Designing a minibinder for a Paludibacter DNA repair methyltransferase

The target is methylated-DNA--protein-cysteine methyltransferase from Paludibacter, or possibly one domain of it.

Target sequence: MVETSCIRLINTPVGTLRIKGNAEAVTAVEFDDKHEYYVEGELTKPVEMCINQLHEYFRGTLTAFSVPVQMDGTKFQQKVWDSLRDIPFAEQVSYGKIAEEIGTPNGQRAVGNANNHNPIAIVVPCHRVIGADGKLVGYAGGLWRKAWLLEHEAKIAGKESLSLL

Starting binder, 64 residues: MKITIKANNLEEFIEALKEIVKRLGKALSDEEVSRILEELREKFGYRVYYFRNEDGGLEIILTR

This is the structural model for those sequences.
Amino acid sequence: MVETSCIRLINTPVGTLRIKGNAEAVTAVEFDDKHEYYVEGELTKPVEMCINQLHEYFRGTLTAFSVPVQMDGTKFQQKVWDSLRDIPFAEQVSYGKIAEEIGTPNGQRAVGNANNHNPIAIVVPCHRVIGADGKLVGYAGGLWRKAWLLEHEAKIAGKESLSLL
Amino acid sequence: MKITIKANNLEEFIEALKEIVKRLGKALSDEEVSRILEELREKFGYRVYYFRNEDGGLEIILTR
């Protein structure tokens, strides 16, 4: 059971983020599209650390998160989310590759479901999982945010990047 | 439908692709989009991402 005692909001290029945590870890990073502006509790060290690291990520000076996280989910979901944490900045893997890595061949659909239920956006990089042909399939925060994050990471890594609308 | 881009270089290819996306993006199937983008991957070495927005419009990101 994951307990939340601290909620904070920050503004970013992909909108307002809601950051939840407790004294030991961050428990959620969510998109606040409804502008609820809900803040709760005393600021905890993990939430403060997450805020600082997210600012550095968007500035382009941080490529790996080190904030402690706690994620509540099934055994399968946790296998998927742990595998996501190994995907380096500005790299991507297919849903099929993740399925193979966690020992569930042909489990691409189940991996996609678990990926979309990631409670800690950006910090646990579900945006780095894509279709084998480059198609962006799902993202809890909407595909425009997934595309933005992928393009951001490519630019920071020095890759040539072009967007067509 | 079958669309073929004839281009002598990347710049010509990108300009033609922009026009196709603008004029035909909503009408193309995902299979047709993937086929068109395969040339960017094979001839020019791009990694390609694409999706459809809420209006059905096609959005494409190229990196290398």
């Amino acid at each position: 059971m994951v307990e939340t005692s601290c909620i904070r909001l920050i503004n970013t290029p992909v909108g307002t983020l809601r950051i939840k945590g407790n004294a030991e870890a961050v428990t959620a990073v969510e998109f606040d599209d409804k502008h609820e502006y809900y803040v709760e509790g005393e600021l905890t060290k993990p939430v403060e650390m997450c805020i600082n690291q997210l600012h550095e990520y968007f500035r382009g000076t941080l490529t790996a998160f080190s904030v402690p996280v706690q994620m509540d989910g099934t055994k399968f979901q946790q296998k998927v989310w742990d595998s996501l944490r190994d995907i380096p900045f500005a790299e991507q893997v297919s849903y099929g590759k993740i399925a193979e890595e966690i020992g569930t061949p042909n489990g691409q659909r189940a991996v996609g479901n678990a990926n979309n239920h990631n409670p800690i956006a950006i910090v646990v990089p579900c945006h780095r999982v894509i279709g084998a042909d480059g198609k962006l399939v799902g993202y809890a925060g909407g595909l425009w945010r997934k595309a933005w994050l992928l393009e951001h990471e490519a630019k920071i890594a020095g890759k040539e990047s072009l967007s067509l609308l | 439908m079958k669309i073929t881009i004839k281009a002598n270089n990347l710049e010509e290819f990108i300009e033609a692709l922009k026009e196709i996306v603008k004029r035909l993006g909503k009408a193309l199937s995902d299979e047709e989009v993937s086929r068109i983008l395969e040339e960017l991957r094979e001839k020019f070495g791009y990694r390609v991402y694409y999706f459809r927005n809420e209006d059905g419009g096609l959005e494409i990101i190229l990196t290398r």

The site spans the target's loop residues A90 to Q92, I130 and D133 to L136, a helix face from L143 to A154, and the tail from K159 to L165, which includes a short strand. The binder meets it with two helices and two strands. All structures here are predicted, and the binding outcomes are computed from them, not measured. Each mutant is compared with the baseline, the best design so far. Edited residues are the binder's, and the partners they touch are the target's.

1. Binder F51, on strand 1, lies against target L136, L143, W144 and A147. Does F51R compromise binding? Result: Yes, predicted binding is compromised. The mutant has no reliable placement on the target. A charged arginine probably suits this hydrophobic patch poorly.

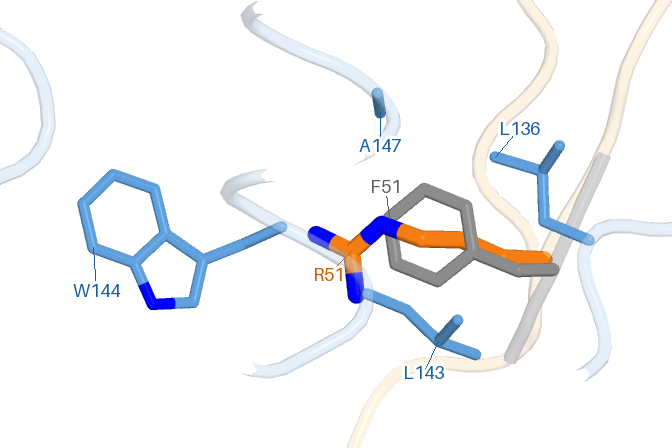
F51R beside target L136, L143, W144 and A147, with the old side chain gray, the new one orange and target residues blue. The close-ups each come from a single predicted structure, whose polar contacts are dashed; the text counts only contacts that most of the models share.

2. On strand 1, Y49 hydrogen-bonds to Q92 and touches I130, L136 and L150, while Y50 hydrogen-bonds to D133 and rests on G134 and K135. On strand 2, I60 pairs its backbone with L164. Would Y49F/Y50E/I60F bind more weakly or more strongly? Result: Much more weakly, by prediction. No dependable complex emerges. Glutamate near acidic D133 is a plausible culprit, but the edits cannot be separated here.

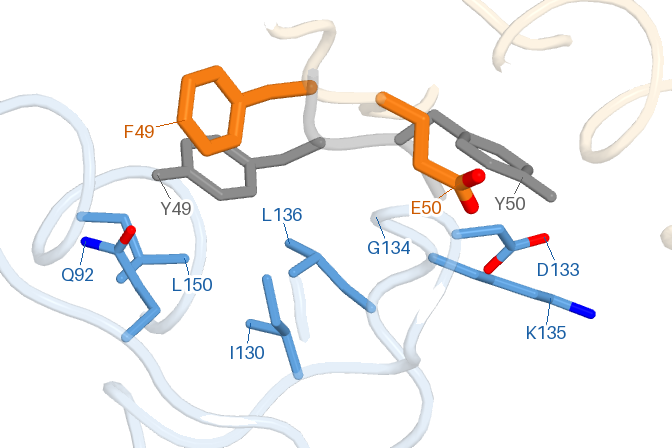
Y50E and Y49F, overlaid on the baseline's pose, with target Q92, I130, D133 to L136 and L150.

3. Y50 also forms backbone hydrogen bonds with target G134 and L136. Briefly: Y50R and binding? Result: The prediction is that it impairs it. The binder's position becomes uncertain. Although arginine could pair with D133, this loop seems to prefer a flat aromatic ring.

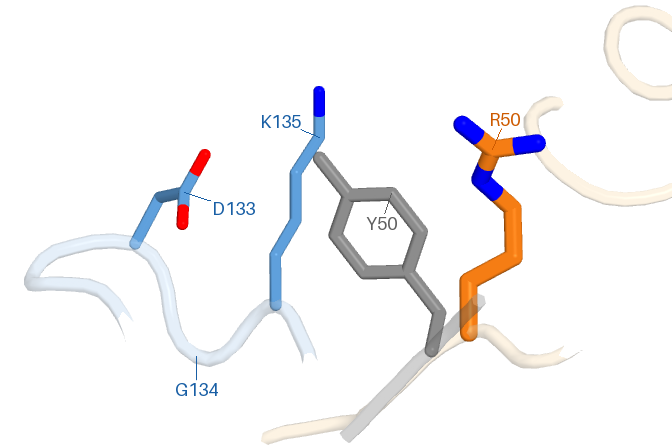
Y50R with target D133, G134 and K135.

4. Y50 covers the D133 loop, and E59 on strand 2 touches L165. With Y50S/E59V, does the binder hold on any differently? Result: Yes, it is expected to lose hold. The mutant cannot be placed reliably. Serine is probably too small to replace the ring, though E59V may contribute.

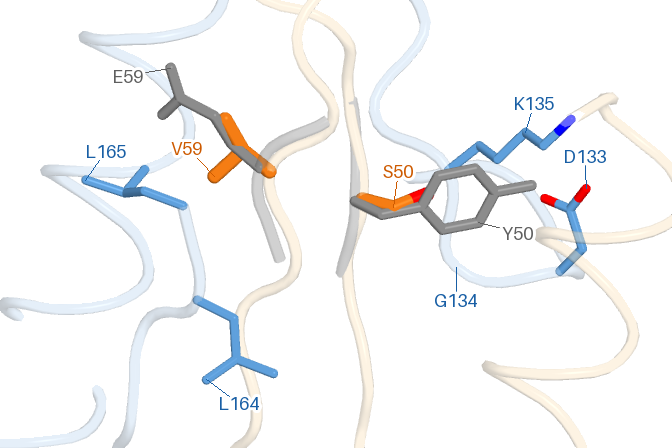
Y50S and E59V with target D133, G134, K135, L164 and L165.

5. Y49 sits among target I130, L136 and L150 and hydrogen-bonds to Q92. Does Y49F alone compromise binding? Result: No, it strengthens predicted binding and becomes the baseline. F49 gives up the hydrogen bond but still touches the same residues, and binder S34 gains a hydrogen bond to D133. This mostly nonpolar pocket apparently prefers a ring without the hydroxyl. The loss in mutant 2 therefore likely comes from its other edits.

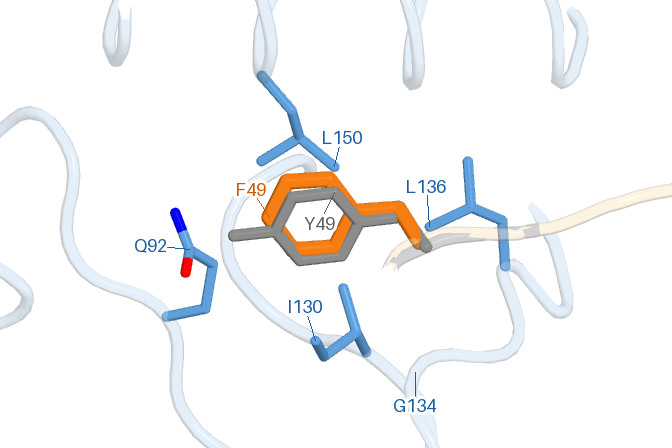
Y49F with target Q92, I130, G134, L136 and L150.

6. Y50 lies along D133 to K135, I60 pairs with the L164 backbone, and T63 on strand 2 touches A154 and S161. Would Y50W/I60V/T63I bind more weakly or more strongly? Result: More strongly in the model, and all three edits carry forward. W50 keeps the backbone pairing and hydrogen-bonds to the D133 backbone, V60 adds side-chain contact with L164, and I63 also reaches K159. Binder V21 picks up L165, while I14 slips off L162. A broader ring and added nonpolar contact may both help, but no edit can claim the gain alone.

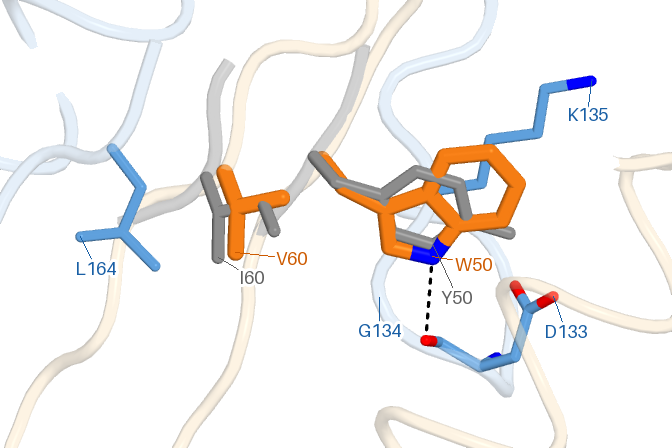
Y50W and I60V with target D133, G134, K135 and L164.

7. I14 on helix 1 grazes L162, and S34 on helix 2 hydrogen-bonds to D133. Briefly: I14V/S34Q and binding? Result: It impairs predicted binding. V14 touches L162 and Q34 keeps the hydrogen bond, but binder R41 loses side-chain contact with D133, and binder R47 and W50 lose their bonds to the backbones of A90 and D133, respectively. The longer glutamine may disturb its neighbours, although it is not tested alone.

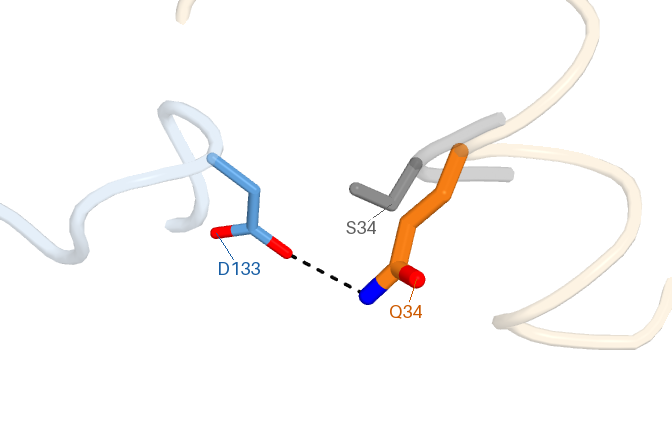
S34Q with target D133.

8. V21 on helix 1 touches L165. With V21M, does the binder hold on any differently? Result: Not really; the predicted hold is about the same, and V21 stays. M21 reaches both L164 and L165, and binder I14 meets L164, but W50 eases off G134 and I63 off S161. The gains and losses may simply cancel.

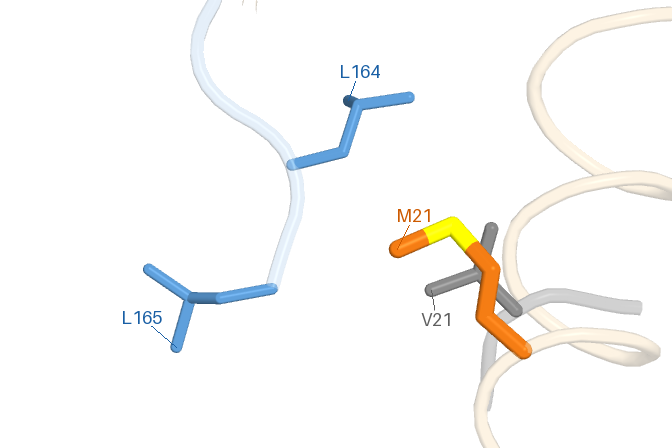
V21M with target L164 and L165.

9. V21 contacts L165, and I63 lies against A154, K159 and S161. Does V21A/I63P compromise binding? Result: Yes, predicted binding suffers badly. No trustworthy arrangement is found. Proline lacks a backbone NH and fits strands poorly, so it may disrupt pairing with the target's tail; alanine also offers less surface to L165.

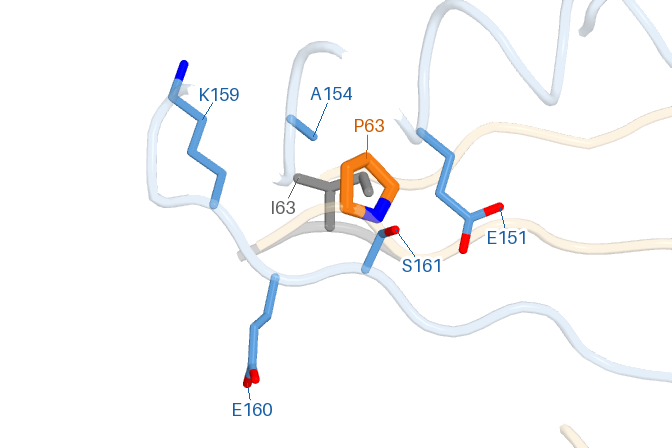
I63P with target E151, A154, K159, E160 and S161.

10. On helix 1, I14 brushes L162 and L17 touches L164; V48 on strand 1 skims D133 and G134. Would I14N/L17I/V48T bind more weakly or more strongly? Result: Far more weakly, the model suggests. All three positions keep their partners, binder L62 gains L164, and binder R47 loses its bond to the A90 backbone. These small shifts hardly explain the drop. Polar replacements might destabilize the binder's own core.

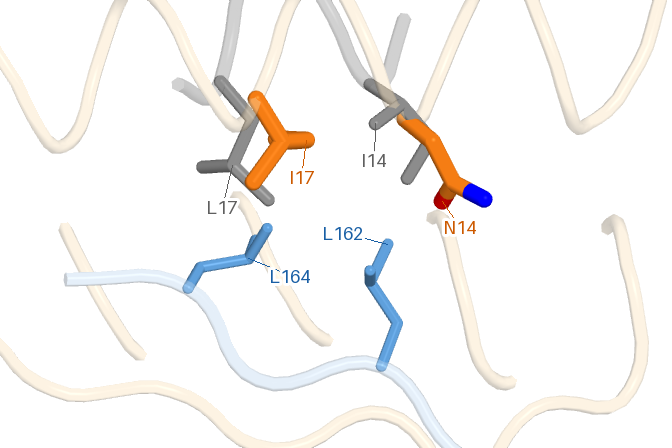
L17I and I14N with target L162 and L164.

11. F49 occupies the pocket of Q92, I130, L136 and L150, and I61 on strand 2 rests on A147 and E151. Briefly: F49R/I61Y and binding? Result: It sharply impairs predicted binding. R49 forms a salt bridge with E151 but leaves Q92 and I130, and Y61 trades the helix for S163. Binder R41 and R47 lose their holds on D133 and A90. The salt bridge apparently cannot repay the lost packing.

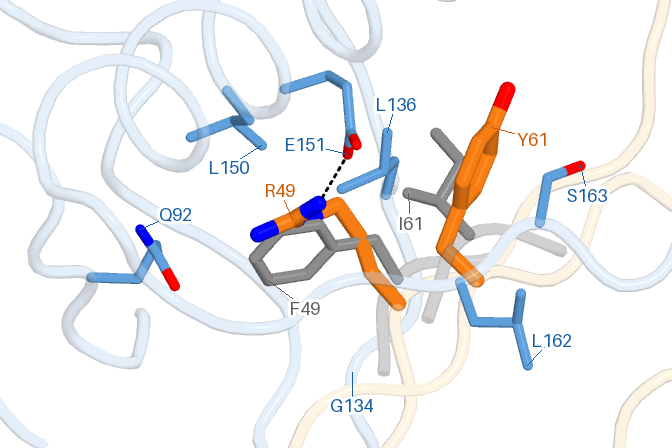
F49R and I61Y with target Q92, G134, L136, L150, E151, L162 and S163.

12. R47 on strand 1 hydrogen-bonds to Q92 and the A90 backbone, close to the like-charged target K159. R64 pairs its backbone with E160. With R47K/R64I, does the binder hold on any differently? Result: Yes, it is predicted to hold better and becomes the baseline. K47 keeps the Q92 bond without the close approach to K159, and I64 keeps the backbone pairing. Binder I14 gains L162 and W50 gains D133, while R41 loosens from D133. Reduced repulsion and isoleucine's liking for strands are both possible reasons.

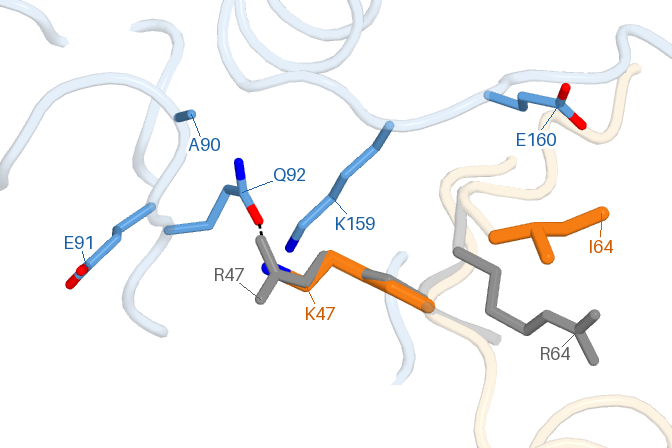
R47K and R64I with target A90, E91, Q92, K159 and E160.

13. V48 lightly touches D133 and G134, and V60 pairs with L164. Does V48E/V60A compromise binding? Result: Yes, severely, by prediction. The mutant finds no convincing position. Both edits remove a strand-favoring valine, and glutamate brings negative charge near D133; either effect could be responsible.

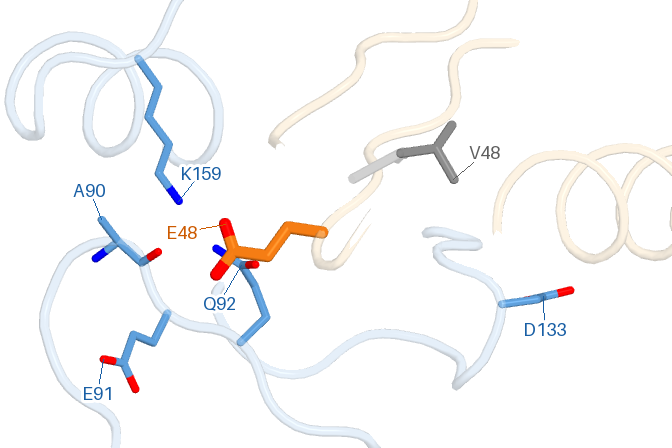
V48E, overlaid on the baseline's pose, with target A90, E91, Q92, D133 and K159.

14. S34 hydrogen-bonds to D133, and I61 contacts A147 and E151. Would S34G/I61V bind more weakly or more strongly? Result: More weakly, as modelled. G34 has no hydroxyl to offer and only grazes D133, and the shorter V61 keeps E151 but misses A147. Each trimmed side chain gives up a contact, so both may cost something.

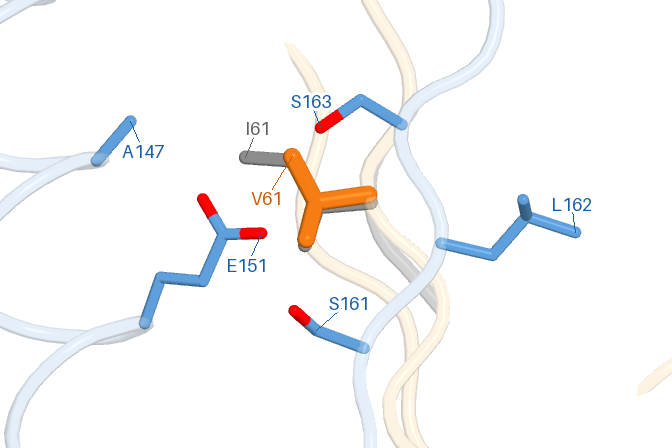
I61V with target A147, E151 and S161 to S163.

15. K18 on helix 1 leans on L164. Briefly: K18R and binding? Result: Essentially no predicted effect, so the baseline stands. R18 makes only glancing contact with L162, S163 and L164. The two long, positive side chains seem interchangeable here.

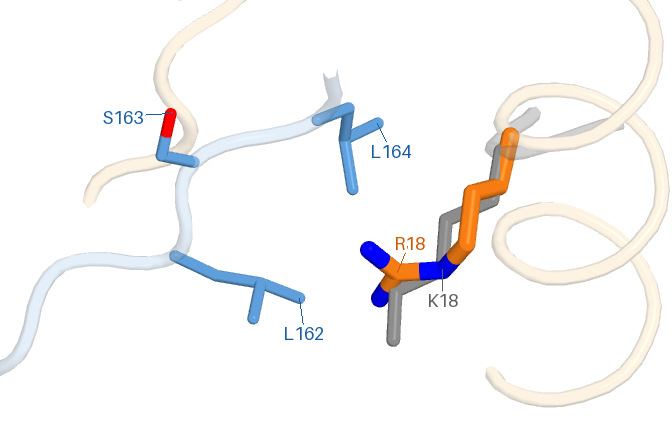
K18R with target L162, S163 and L164.

16. On helix 2, D30 forms a salt bridge with K135, and R41 brushes A132 and D133. With D30E/R41E, does the binder hold on any differently? Result: Yes, its computed hold weakens. E30 keeps the salt bridge and adds packing against K135, and binder L62 gains L162, but E41 has no lasting target contact. Reversing the charge near D133 is the likelier cause, though it is not isolated.

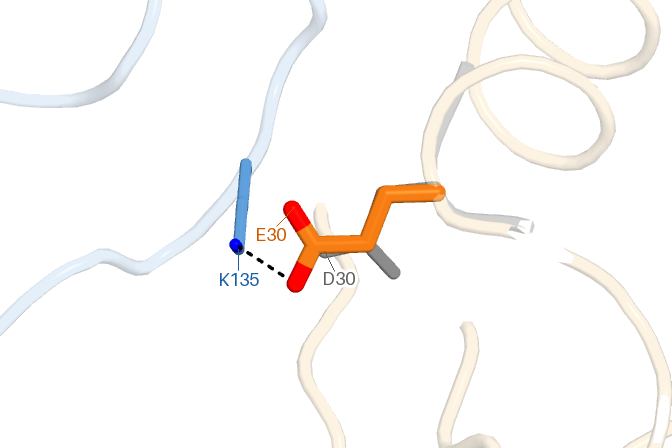
D30E with target K135.

17. R41 sits at the edge of D133, K47 hydrogen-bonds to Q92, and I61 touches A147 and E151. Does R41Y/K47E/I61T compromise binding? Result: Yes, predicted binding falls steeply. Y41 makes no stable contact, E47 only skims Q92, and T61 leaves the helix to graze S161 to S163. Binder F49 shifts from Q92 and I130 toward A147 and E151, and W50 loses packing against D133. Together the edits seem to pull the binder out of its seat.

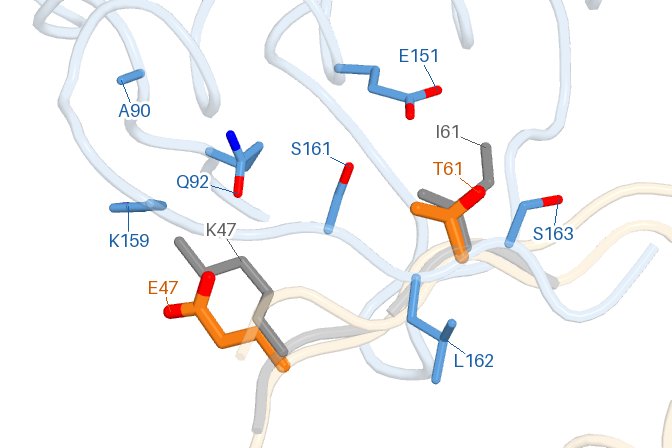
I61T and K47E with target A90, Q92, E151, K159 and S161 to S163.

18. K18 touches L164, as does L62 on strand 2, which also pairs its backbone with L162. Would K18R/L62I bind more weakly or more strongly? Result: More strongly, by prediction, and both edits enter the baseline. R18 rests on L164, I62 keeps the pairing but drops its L164 contact, and binder R41 regains its packing and hydrogen bond at D133. Since K18R alone is neutral, L62I probably drives the gain, by itself or with R18. Its beta-branched side chain may steady the strand.

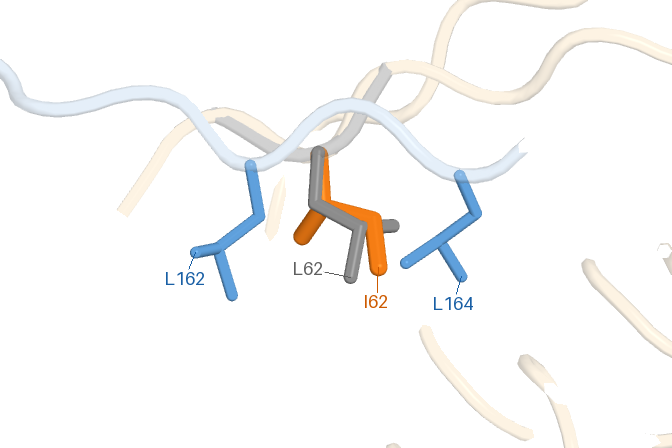
L62I with target L162 and L164.

19. F49 contacts Q92, I130, L136 and L150, I61 contacts A147 and E151, and I64 pairs with E160. Briefly: F49M/I61L/I64V and binding? Result: It impairs modelled binding. M49 keeps the same partners, V64 adds packing against E160, and binder I62 gains L164. However, L61 misses A147, and binder K47 loses a bond to the A90 backbone. Methionine and leucine may match these surfaces less closely, but their shares cannot be separated.

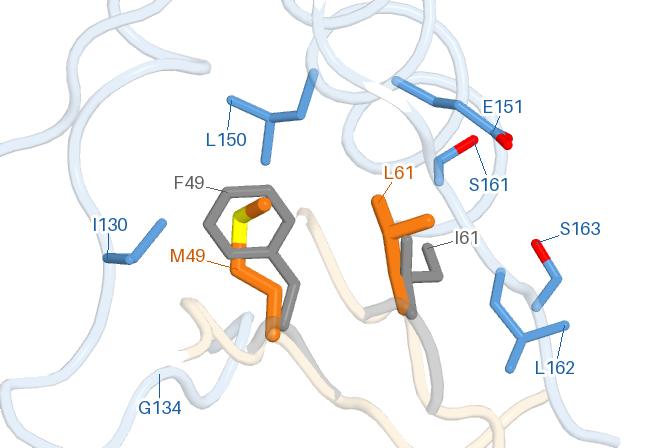
F49M and I61L with target I130, G134, L150, E151 and S161 to S163.

The best design overall is mutant 18, which carries K18R/R47K/Y49F/Y50W/I60V/L62I/T63I/R64I. It is predicted to bind far better than the start, with a confidently modelled interface.

Final sequence: MKITIKANNLEEFIEALREIVKRLGKALSDEEVSRILEELREKFGYKVFWFRNEDGGLEVIIII

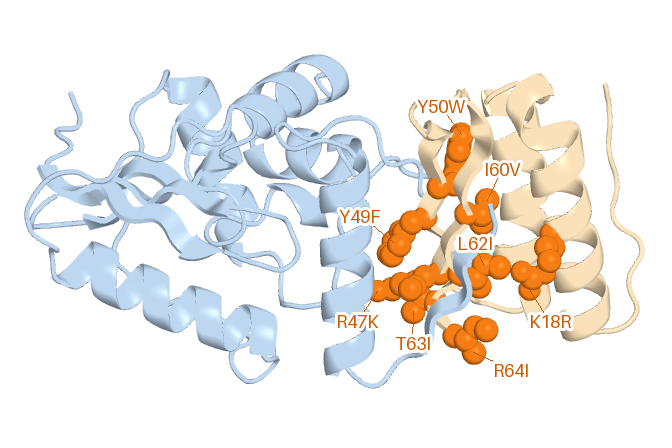
The whole final complex, with the target pale blue, the binder pale orange and side chains that differ from the start as orange spheres.

For this target, the predictions favor three aromatic residues on binder strand 1: F49 in the pocket of I130, L136 and L150, W50 along the D133 loop, and F51 against L136, L143 and A147. On strand 2 they favor beta-branched hydrophobic residues from 60 to 64. V60, I62 and I64 pair with the backbones of target L164, L162 and E160, while I61 and I63 cover the target's helix. Every mutant replacing I61 loses A147 contact and fares worse, though always alongside other edits.

Around this core, the favored design sets binder L17, R18 and V21 against target L164 and L165. It keeps binder D30 for target K135, a small hydrogen-bond donor at 34 and arginine at 41 for D133, and lysine at 47 for A90 and Q92.

The predictions argue most directly against arginine at binder positions 50 and 51. Combined edits also caution against losing the ring at 49 or 50, placing acidic residues near target D133, putting proline in strand 2, and making positions 14 and 48 polar.